# An antibody against a Consotaella virulence factor

The target was a protein from Consotaella annotated as a virulence factor, or possibly one domain of it. The site covered a helical stretch from I33 to S52, including a short loop at F46 and T47, and neighbouring strands bearing L9, R28, E30 and W55.

Target sequence: MPTVEIEVLFWRDIPAAVTVRTPDRSTRLEMPIRFAEAIDAVSSRFTADSVSQAWRFATAQIETEDPQDAAENAVRQLDKSYGPARLNALIANDGNAV

The binder was an antibody Fv, numbered here sequentially along each chain.

Starting design: VH: QVQLVQSGAEVKKPGASVKVSCKASGYTFTKKIMHWVRQAPGQGLEYMGWINPENGKTNYAQKFQGRVTMTRDTSISTVYMEVRRLRSDDTAVYYCATRGYSSAVWGQGTLVTVSS VL: DIVMTQSPSSLSASVGDRVTITCRASQNIRFLLHWYQHEPGKAPKLLIYAASGLKGGVTSRFSGSGSGTDFTLTISTLQPEDFATYYCLQVGRFPSTFGGGTKVDIK

Here is the predicted structure of the unmutated complex.
Amino acid sequence: MPTVEIEVLFWRDIPAAVTVRTPDRSTRLEMPIRFAEAIDAVSSRFTADSVSQAWRFATAQIETEDPQDAAENAVRQLDKSYGPARLNALIANDGNAV
Amino acid sequence: QVQLVQSGAEVKKPGASVKVSCKASGYTFTKKIMHWVRQAPGQGLEYMGWINPENGKTNYAQKFQGRVTMTRDTSISTVYMEVRRLRSDDTAVYYCATRGYSSAVWGQGTLVTVSS
Amino acid sequence: DIVMTQSPSSLSASVGDRVTITCRASQNIRFLLHWYQHEPGKAPKLLIYAASGLKGGVTSRFSGSGSGTDFTLTISTLQPEDFATYYCLQVGRFPSTFGGGTKVDIK
Repeated sequence: MPTVEIEVLFWRDIPAAVTVRTPDRSTRLEMPIRFAEAIDAVSSRFTADSVSQAWRFATAQIETEDPQDAAENAVRQLDKSYGPARLNALIANDGNAV
Repeated sequence: QVQLVQSGAEVKKPGASVKVSCKASGYTFTKKIMHWVRQAPGQGLEYMGWINPENGKTNYAQKFQGRVTMTRDTSISTVYMEVRRLRSDDTAVYYCATRGYSSAVWGQGTLVTVSS
Repeated sequence: DIVMTQSPSSLSASVGDRVTITCRASQNIRFLLHWYQHEPGKAPKLLIYAASGLKGGVTSRFSGSGSGTDFTLTISTLQPEDFATYYCLQVGRFPSTFGGGTKVDIK
């Protein structure tokens, strides 16, 4: 099975997007809009430099015949894991996990 | 709903100063940085700088250093932007705005005309 | 300051046309670029955030792509309400900087 790279983009501890990379291309999938809204709720009070420095990646390699489906599954799992209560806690703690 | 309401149009002579107000409502005033942008007639949008209403800290684009001062009054949720030593090329519509990662809210704009 | 070179500066198009507008940053700004629509007499309207995110309530005829230094705004099927001036804005480094704008006029 081909190995692909799955990269999750976070602003502090809030997920924003998932990128799948194969040898010949990369494709970015946005998280549902409520994640961007959570980042908005926190980041709009910080300076551009501070906001820019808070982006981070978490990377995994997986074996799959369908890289697009793997990325879509990653988005669904993150969406499920970050319910309203978890996002509200992140917002209340400046985007950071406790 | 977030709303930004600016003061009315102004006509000034070269060498004078102008102070434009921007009153915020619909959110916690100290939780969003306020940005200022202008547009001269027939020109594009030009970023001027920001103020953090929580602590009053500011940062100005280099072109405006020394001529622009931004202040706030947290008791009335209002930001002020002052341009001193006005020149004719300061004629523009001035906007206040808040923005985030995926959002932006703009004031209605304030026309400042500088003419002799 | 990061210079944003936007092209074309103007274009004429008909309803139904596919329109593309580009911005090039003088430095790598990753994905930290927004696209705005601006009509005379109105405040600017955010269309696309972070290069490719569609702002809530904005029609899916608008799309954005690119990363690093080269970015594109696409209007898939131009409508009468789309005749406006479009600006890119980089937000990766202070001061934020706009592209020079692209005026989209009726042919």

All structures and changes in binding were computed, not measured. Each round tested mutations on the current lead, the best design up to that point.

## The light-chain CDR3 edge

Round 1 tried light-chain G92H, at a glycine that only grazed the target's S52. Predicted binding was essentially unchanged, and the starting design remained the lead. The histidine made backbone and side-chain hydrogen bonds with S52, and light-chain F94 gained a backbone hydrogen bond to the target's D49, but light-chain Y49 lost its packing against the target's I33. Gains and losses may have cancelled.

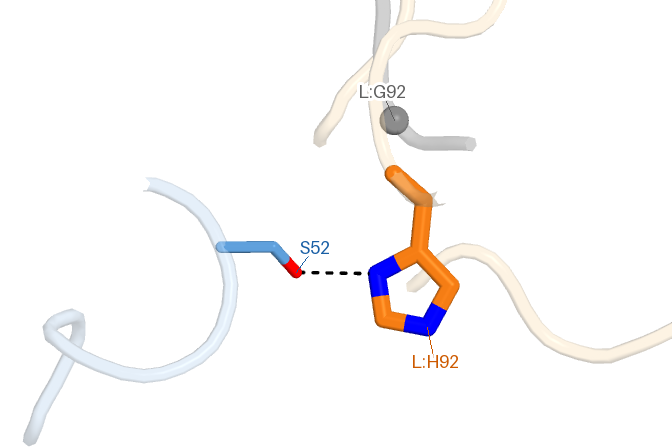
Light-chain G92H beside the target's S52, with the old side chain gray, the new one orange and target residues blue. In every panel, a dashed line is a polar contact in that particular model; the text goes by what most predictions agree on, which may be fewer bonds.

In round 2, light-chain S96E replaced a serine with no consistent target contact. Predicted affinity held about level, so the mutation was set aside. The glutamate merely brushed the target's A48, which offered no partner for its charge, while light-chain L32 picked up packing against the target's S52.

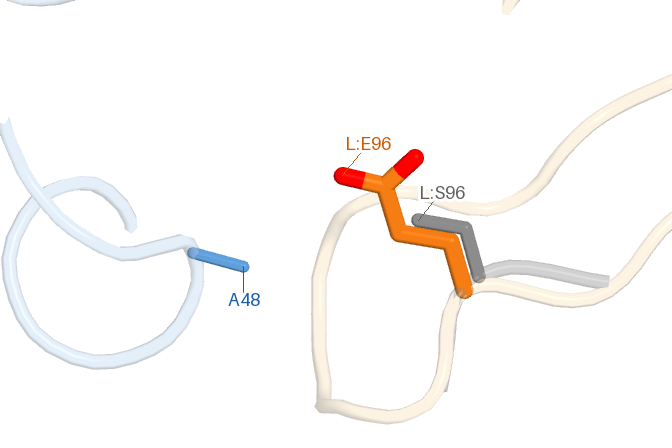
Light-chain S96E with the target's A48.

## The central helix and the CDR2 loops

Round 3 made heavy-chain Y101F in CDR3. The tyrosine packed against the target's A36, I39 and W55 and formed a backbone hydrogen bond with D40. Predicted binding fell sharply, and the antibody could no longer be placed reliably. Phenylalanine lacks only the hydroxyl, so that group may have mattered, although the tyrosine's contacts did not reveal why.

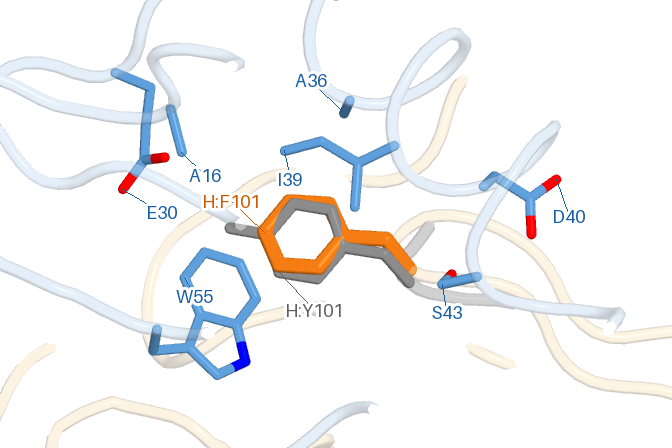
Heavy-chain Y101F among target residues including A36, I39, D40 and W55.

Round 4 combined heavy-chain N52L + R99K with light-chain A51T + G53N. Heavy-chain N52 and R99 lightly touched the target's R45 and S44, respectively. Light-chain G53 grazed the target's E30, and A51 had no stable contact. The set was predicted to strengthen binding and became the current lead.

The new leucine packed against R45 and the asparagine against E30, while the lysine still only skimmed S44 and the threonine made no lasting contact. Light-chain F94 gained a backbone hydrogen bond to the target's D49, but light-chain Y49 left the target's I33 and light-chain S52 lost its hydrogen bond to E30. Packing along the stems of two long, charged side chains may have helped, though no single mutation could be credited.

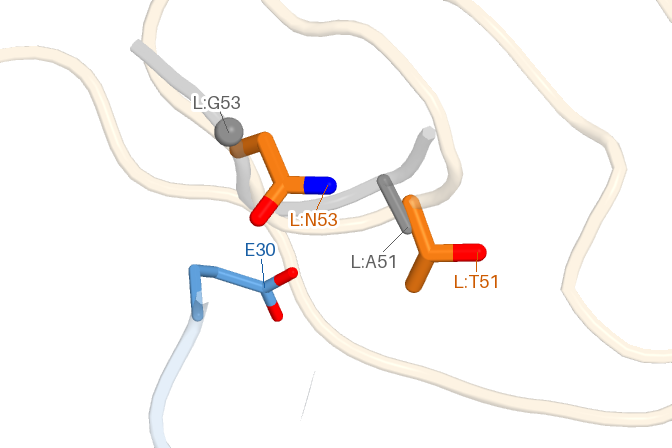
Light-chain G53N + A51T with the target's E30.

Round 5 put heavy-chain Y101I at the ring resting on the target's A36, I39 and W55. This variant was far inferior by the score and had no dependable binding pose. As with phenylalanine, hydrophobicity alone seemed insufficient to stand in for tyrosine.

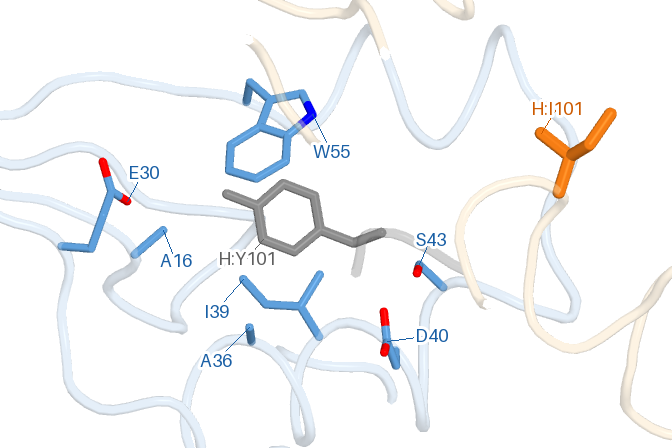
Heavy-chain Y101I laid onto the earlier design's pose, with the target's A36, I39, D40 and W55.

Round 6 introduced light-chain S52W, at a CDR2 serine that no longer held any regular contact. Predicted affinity rose, and the mutation was carried forward. The tryptophan packed against the target's R28. A broad aromatic ring suits arginine's long stem and flat, charged tip, which probably explained the gain.

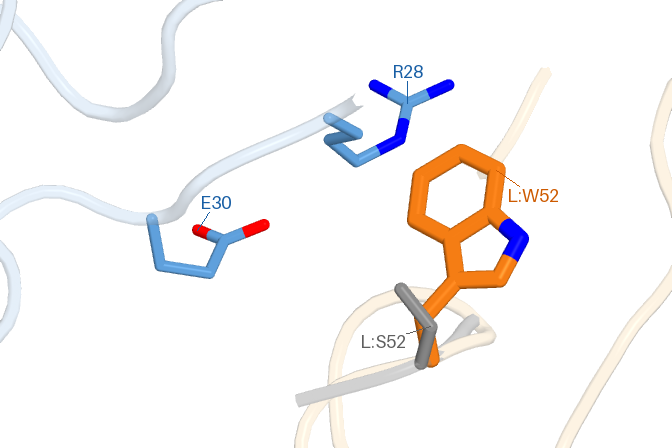
Light-chain S52W near the target's R28 and E30.

## Around D40 and the CDR3 loops

Round 7 joined heavy-chain S102Y to light-chain F31V + G92S + R93H. Heavy-chain S102 made backbone and side-chain hydrogen bonds to the target's D40. In the light chain, F31 packed against the target's L9 and W55, G92 made a backbone hydrogen bond to its S52, and R93 grazed its A48 and D49. Predicted binding was greatly reduced, with no trustworthy pose. Crowding at D40 or lost aromatic packing could have been responsible, but the effects could not be separated.

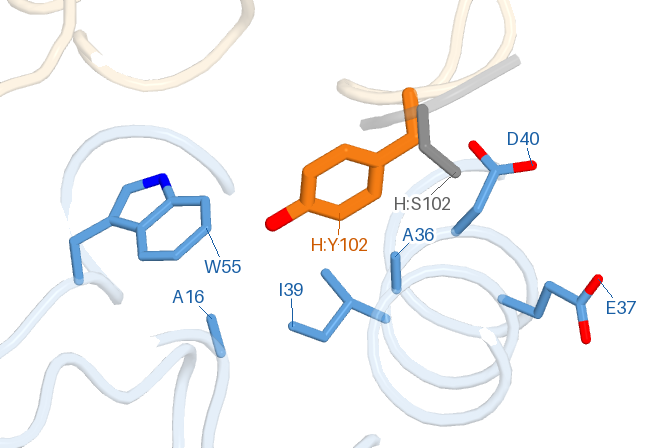
Heavy-chain S102Y among target residues including A36, E37 and D40.

Round 8 tested heavy-chain S103G, at another serine hydrogen-bonded to the target's D40. The design was predicted to bind much worse, and its placement was uncertain. Glycine has no side chain to offer the aspartate, and it may also have loosened the loop.

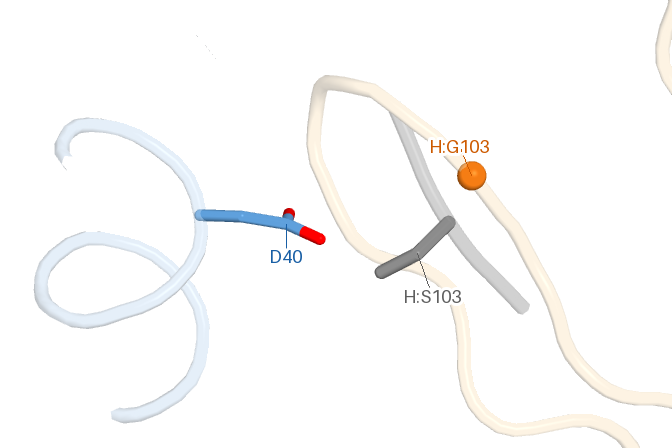
Heavy-chain S103G with the target's D40.

Round 9 returned to light-chain S96E, with the serine still lacking a steady target contact. This time predicted binding improved, and the variant took over as the current lead. The glutamate made no persistent contact either, so the interface did not explain the gain. The contrast with round 2 suggested that its effect depended on the mutations adopted since.

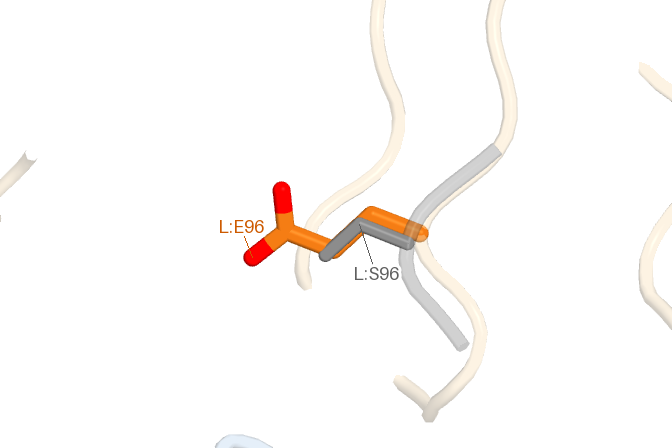
Light-chain S96E, with no target residue close enough to be drawn.

In round 10, heavy-chain Y101K replaced the tyrosine lying against the target's A36, I39 and W55. Predicted affinity dropped steeply, and no credible pose emerged. Although the acidic D40 was nearby, a flexible, charged chain was probably a poor match for this nonpolar patch.

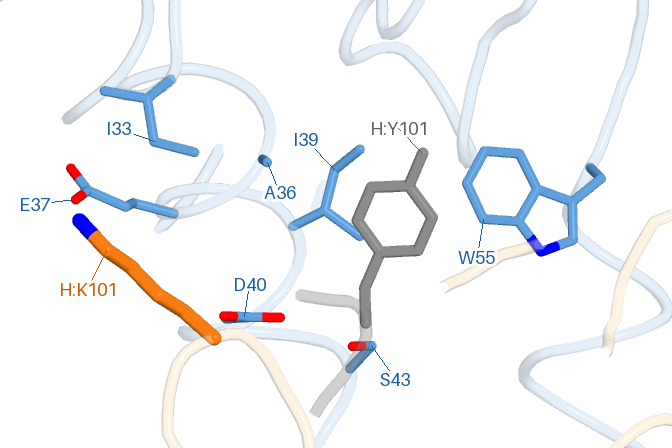
Heavy-chain Y101K laid onto the earlier design's pose, with target residues including A36, I39, D40 and W55.

## The flanks of the helix

Round 11 paired heavy-chain G100A with light-chain F31S + N53V + F94V. The glycine just reached the target's D40 and S44. Light-chain F31 packed against the target's L9 and W55, N53 lay against its E30, and F94 skimmed its A48 and D49. The combination was predicted to weaken binding severely and left the pose unresolved. Losing the F31 ring was one plausible cause among several.

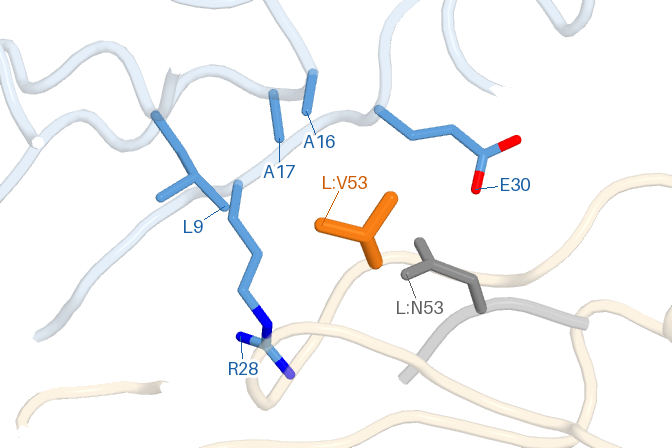
Light-chain N53V with target residues including L9, R28 and E30.

Round 12 made heavy-chain S103K with light-chain L54M + G92L + R93Q. Heavy-chain S103 hydrogen-bonded to the target's D40. Light-chain L54 had no steady contact, G92 made a backbone hydrogen bond to the target's S52, and R93 brushed its D49. Predicted binding barely moved, and the current lead stayed.

The lysine packed against D40, preserving a side-chain contact that glycine could not supply. The leucine kept the backbone bond, the glutamine grazed A48 and D49, and the methionine stayed uninvolved. Heavy-chain I33 gained packing on the target's T47, while light-chain R30 traded its hydrogen bond with the target's S52 side chain for one with the W55 backbone. These looked like roughly even exchanges.

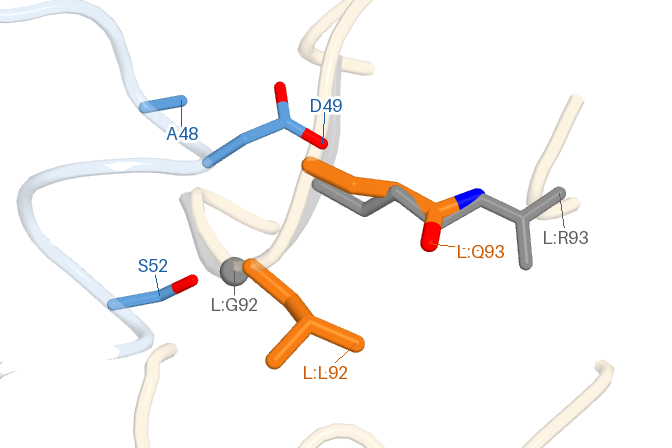
Light-chain G92L + R93Q with the target's A48, D49 and S52.

Round 13 tried heavy-chain I33E in CDR1. The isoleucine packed against the target's R45 and F46 and shared a backbone-to-backbone hydrogen bond with S44. The variant was far inferior by the score and could not be positioned with confidence. Any attraction to R45 apparently failed to offset placing a charge against F46.

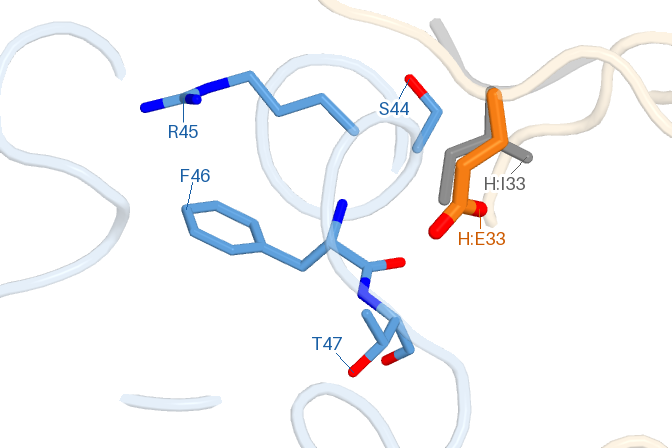
Heavy-chain I33E laid onto the earlier design's pose, with the target's S44, R45, F46 and T47.

## The D40 and W55 surfaces

Round 14 placed heavy-chain G100K at the glycine lightly touching the target's D40 and S44. Predicted binding suffered heavily, with no convincing pose. Together with the alanine-bearing variant in round 11, this suggested that the loop had little room here or needed glycine's backbone freedom.

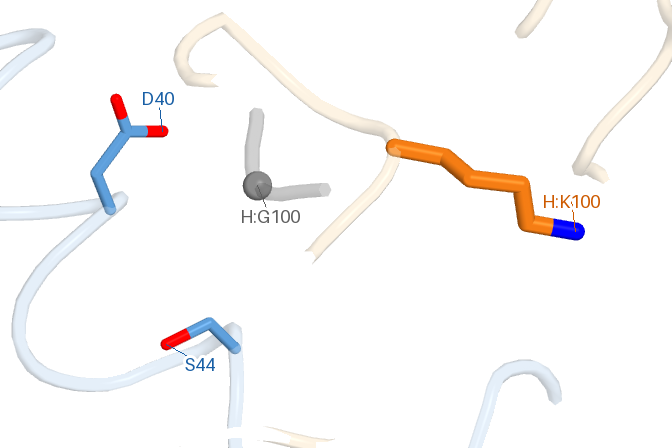
Heavy-chain G100K laid onto the earlier design's pose, with the target's D40 and S44.

In round 15, light-chain F31Y added a hydroxyl to the ring packed against the target's L9 and W55. Predicted affinity fell a long way. The tyrosine kept no stable target contact, perhaps because its polar tip did not fit that hydrophobic surface.

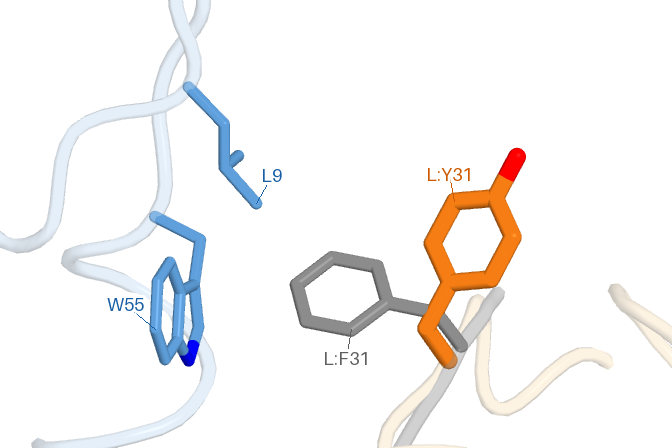
Light-chain F31Y with the target's L9 and W55.

Round 16 combined heavy-chain K99Q + S102N with light-chain F31S + L32T. Heavy-chain K99 grazed the target's S44, and S102 hydrogen-bonded twice to its D40. Light-chain F31 packed against the target's L9 and W55, and L32 against its S52 and W55. The design was predicted to bind far worse and yielded no reliable pose. Contacts at both D40 and W55 were altered at once, so the cause remained open.

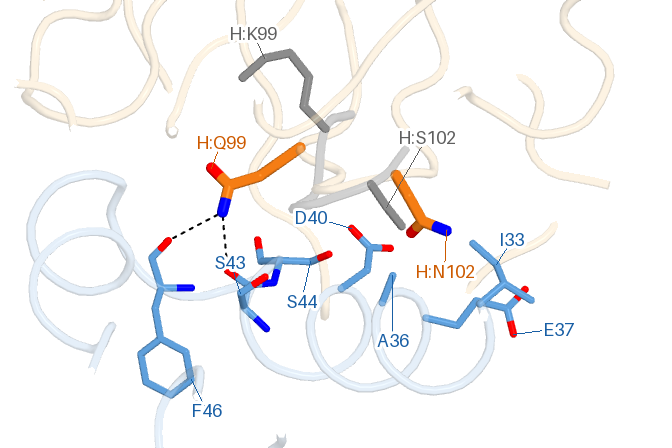
Heavy-chain S102N + K99Q with target residues including D40, S43 and S44.

## What this target wants

The best design was the lead from round 9, predicted to bind far better than the start, with a confidently modelled interface. It carried heavy-chain N52L + R99K and light-chain A51T + S52W + G53N + S96E.

Final design: VH: QVQLVQSGAEVKKPGASVKVSCKASGYTFTKKIMHWVRQAPGQGLEYMGWILPENGKTNYAQKFQGRVTMTRDTSISTVYMEVRRLRSDDTAVYYCATKGYSSAVWGQGTLVTVSS VL: DIVMTQSPSSLSASVGDRVTITCRASQNIRFLLHWYQHEPGKAPKLLIYATWNLKGGVTSRFSGSGSGTDFTLTISTLQPEDFATYYCLQVGRFPETFGGGTKVDIK

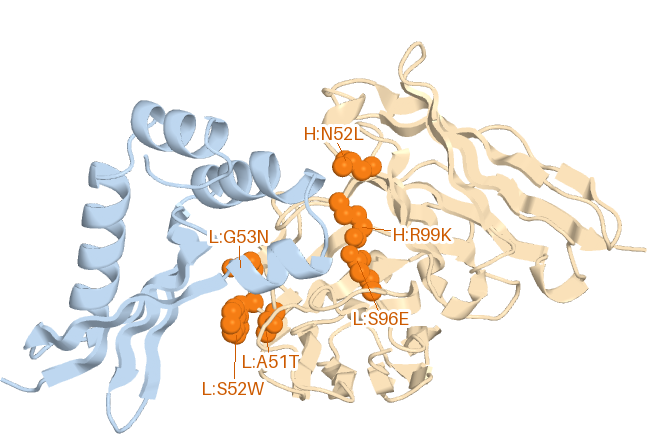
The whole final complex, with the target pale blue, the binder pale orange and side chains that differ from the start as orange spheres.

The predictions favor keeping heavy-chain CDR3 around the target's D40: glycine at 100, tyrosine at 101 against A36, I39 and W55, and a side chain at 103 that reaches the aspartate. Heavy-chain S102 also hydrogen-bonded there, though it was never changed alone. On either side, they favor nonpolar packing, with heavy-chain I33 against the target's R45 and F46, and light-chain F31 against its L9 and W55.

The predicted gains came mostly around this core. Light-chain W52 suited the target's R28, while heavy-chain L52 on R45 and light-chain N53 on E30 were favored only as part of a group. Light-chain E96 helped in the later background without a steady contact. The models argue against replacing heavy-chain Y101 or G100, removing the side chain at heavy-chain 103, or adding polarity at heavy-chain 33 or light-chain 31, where even one extra hydroxyl was costly.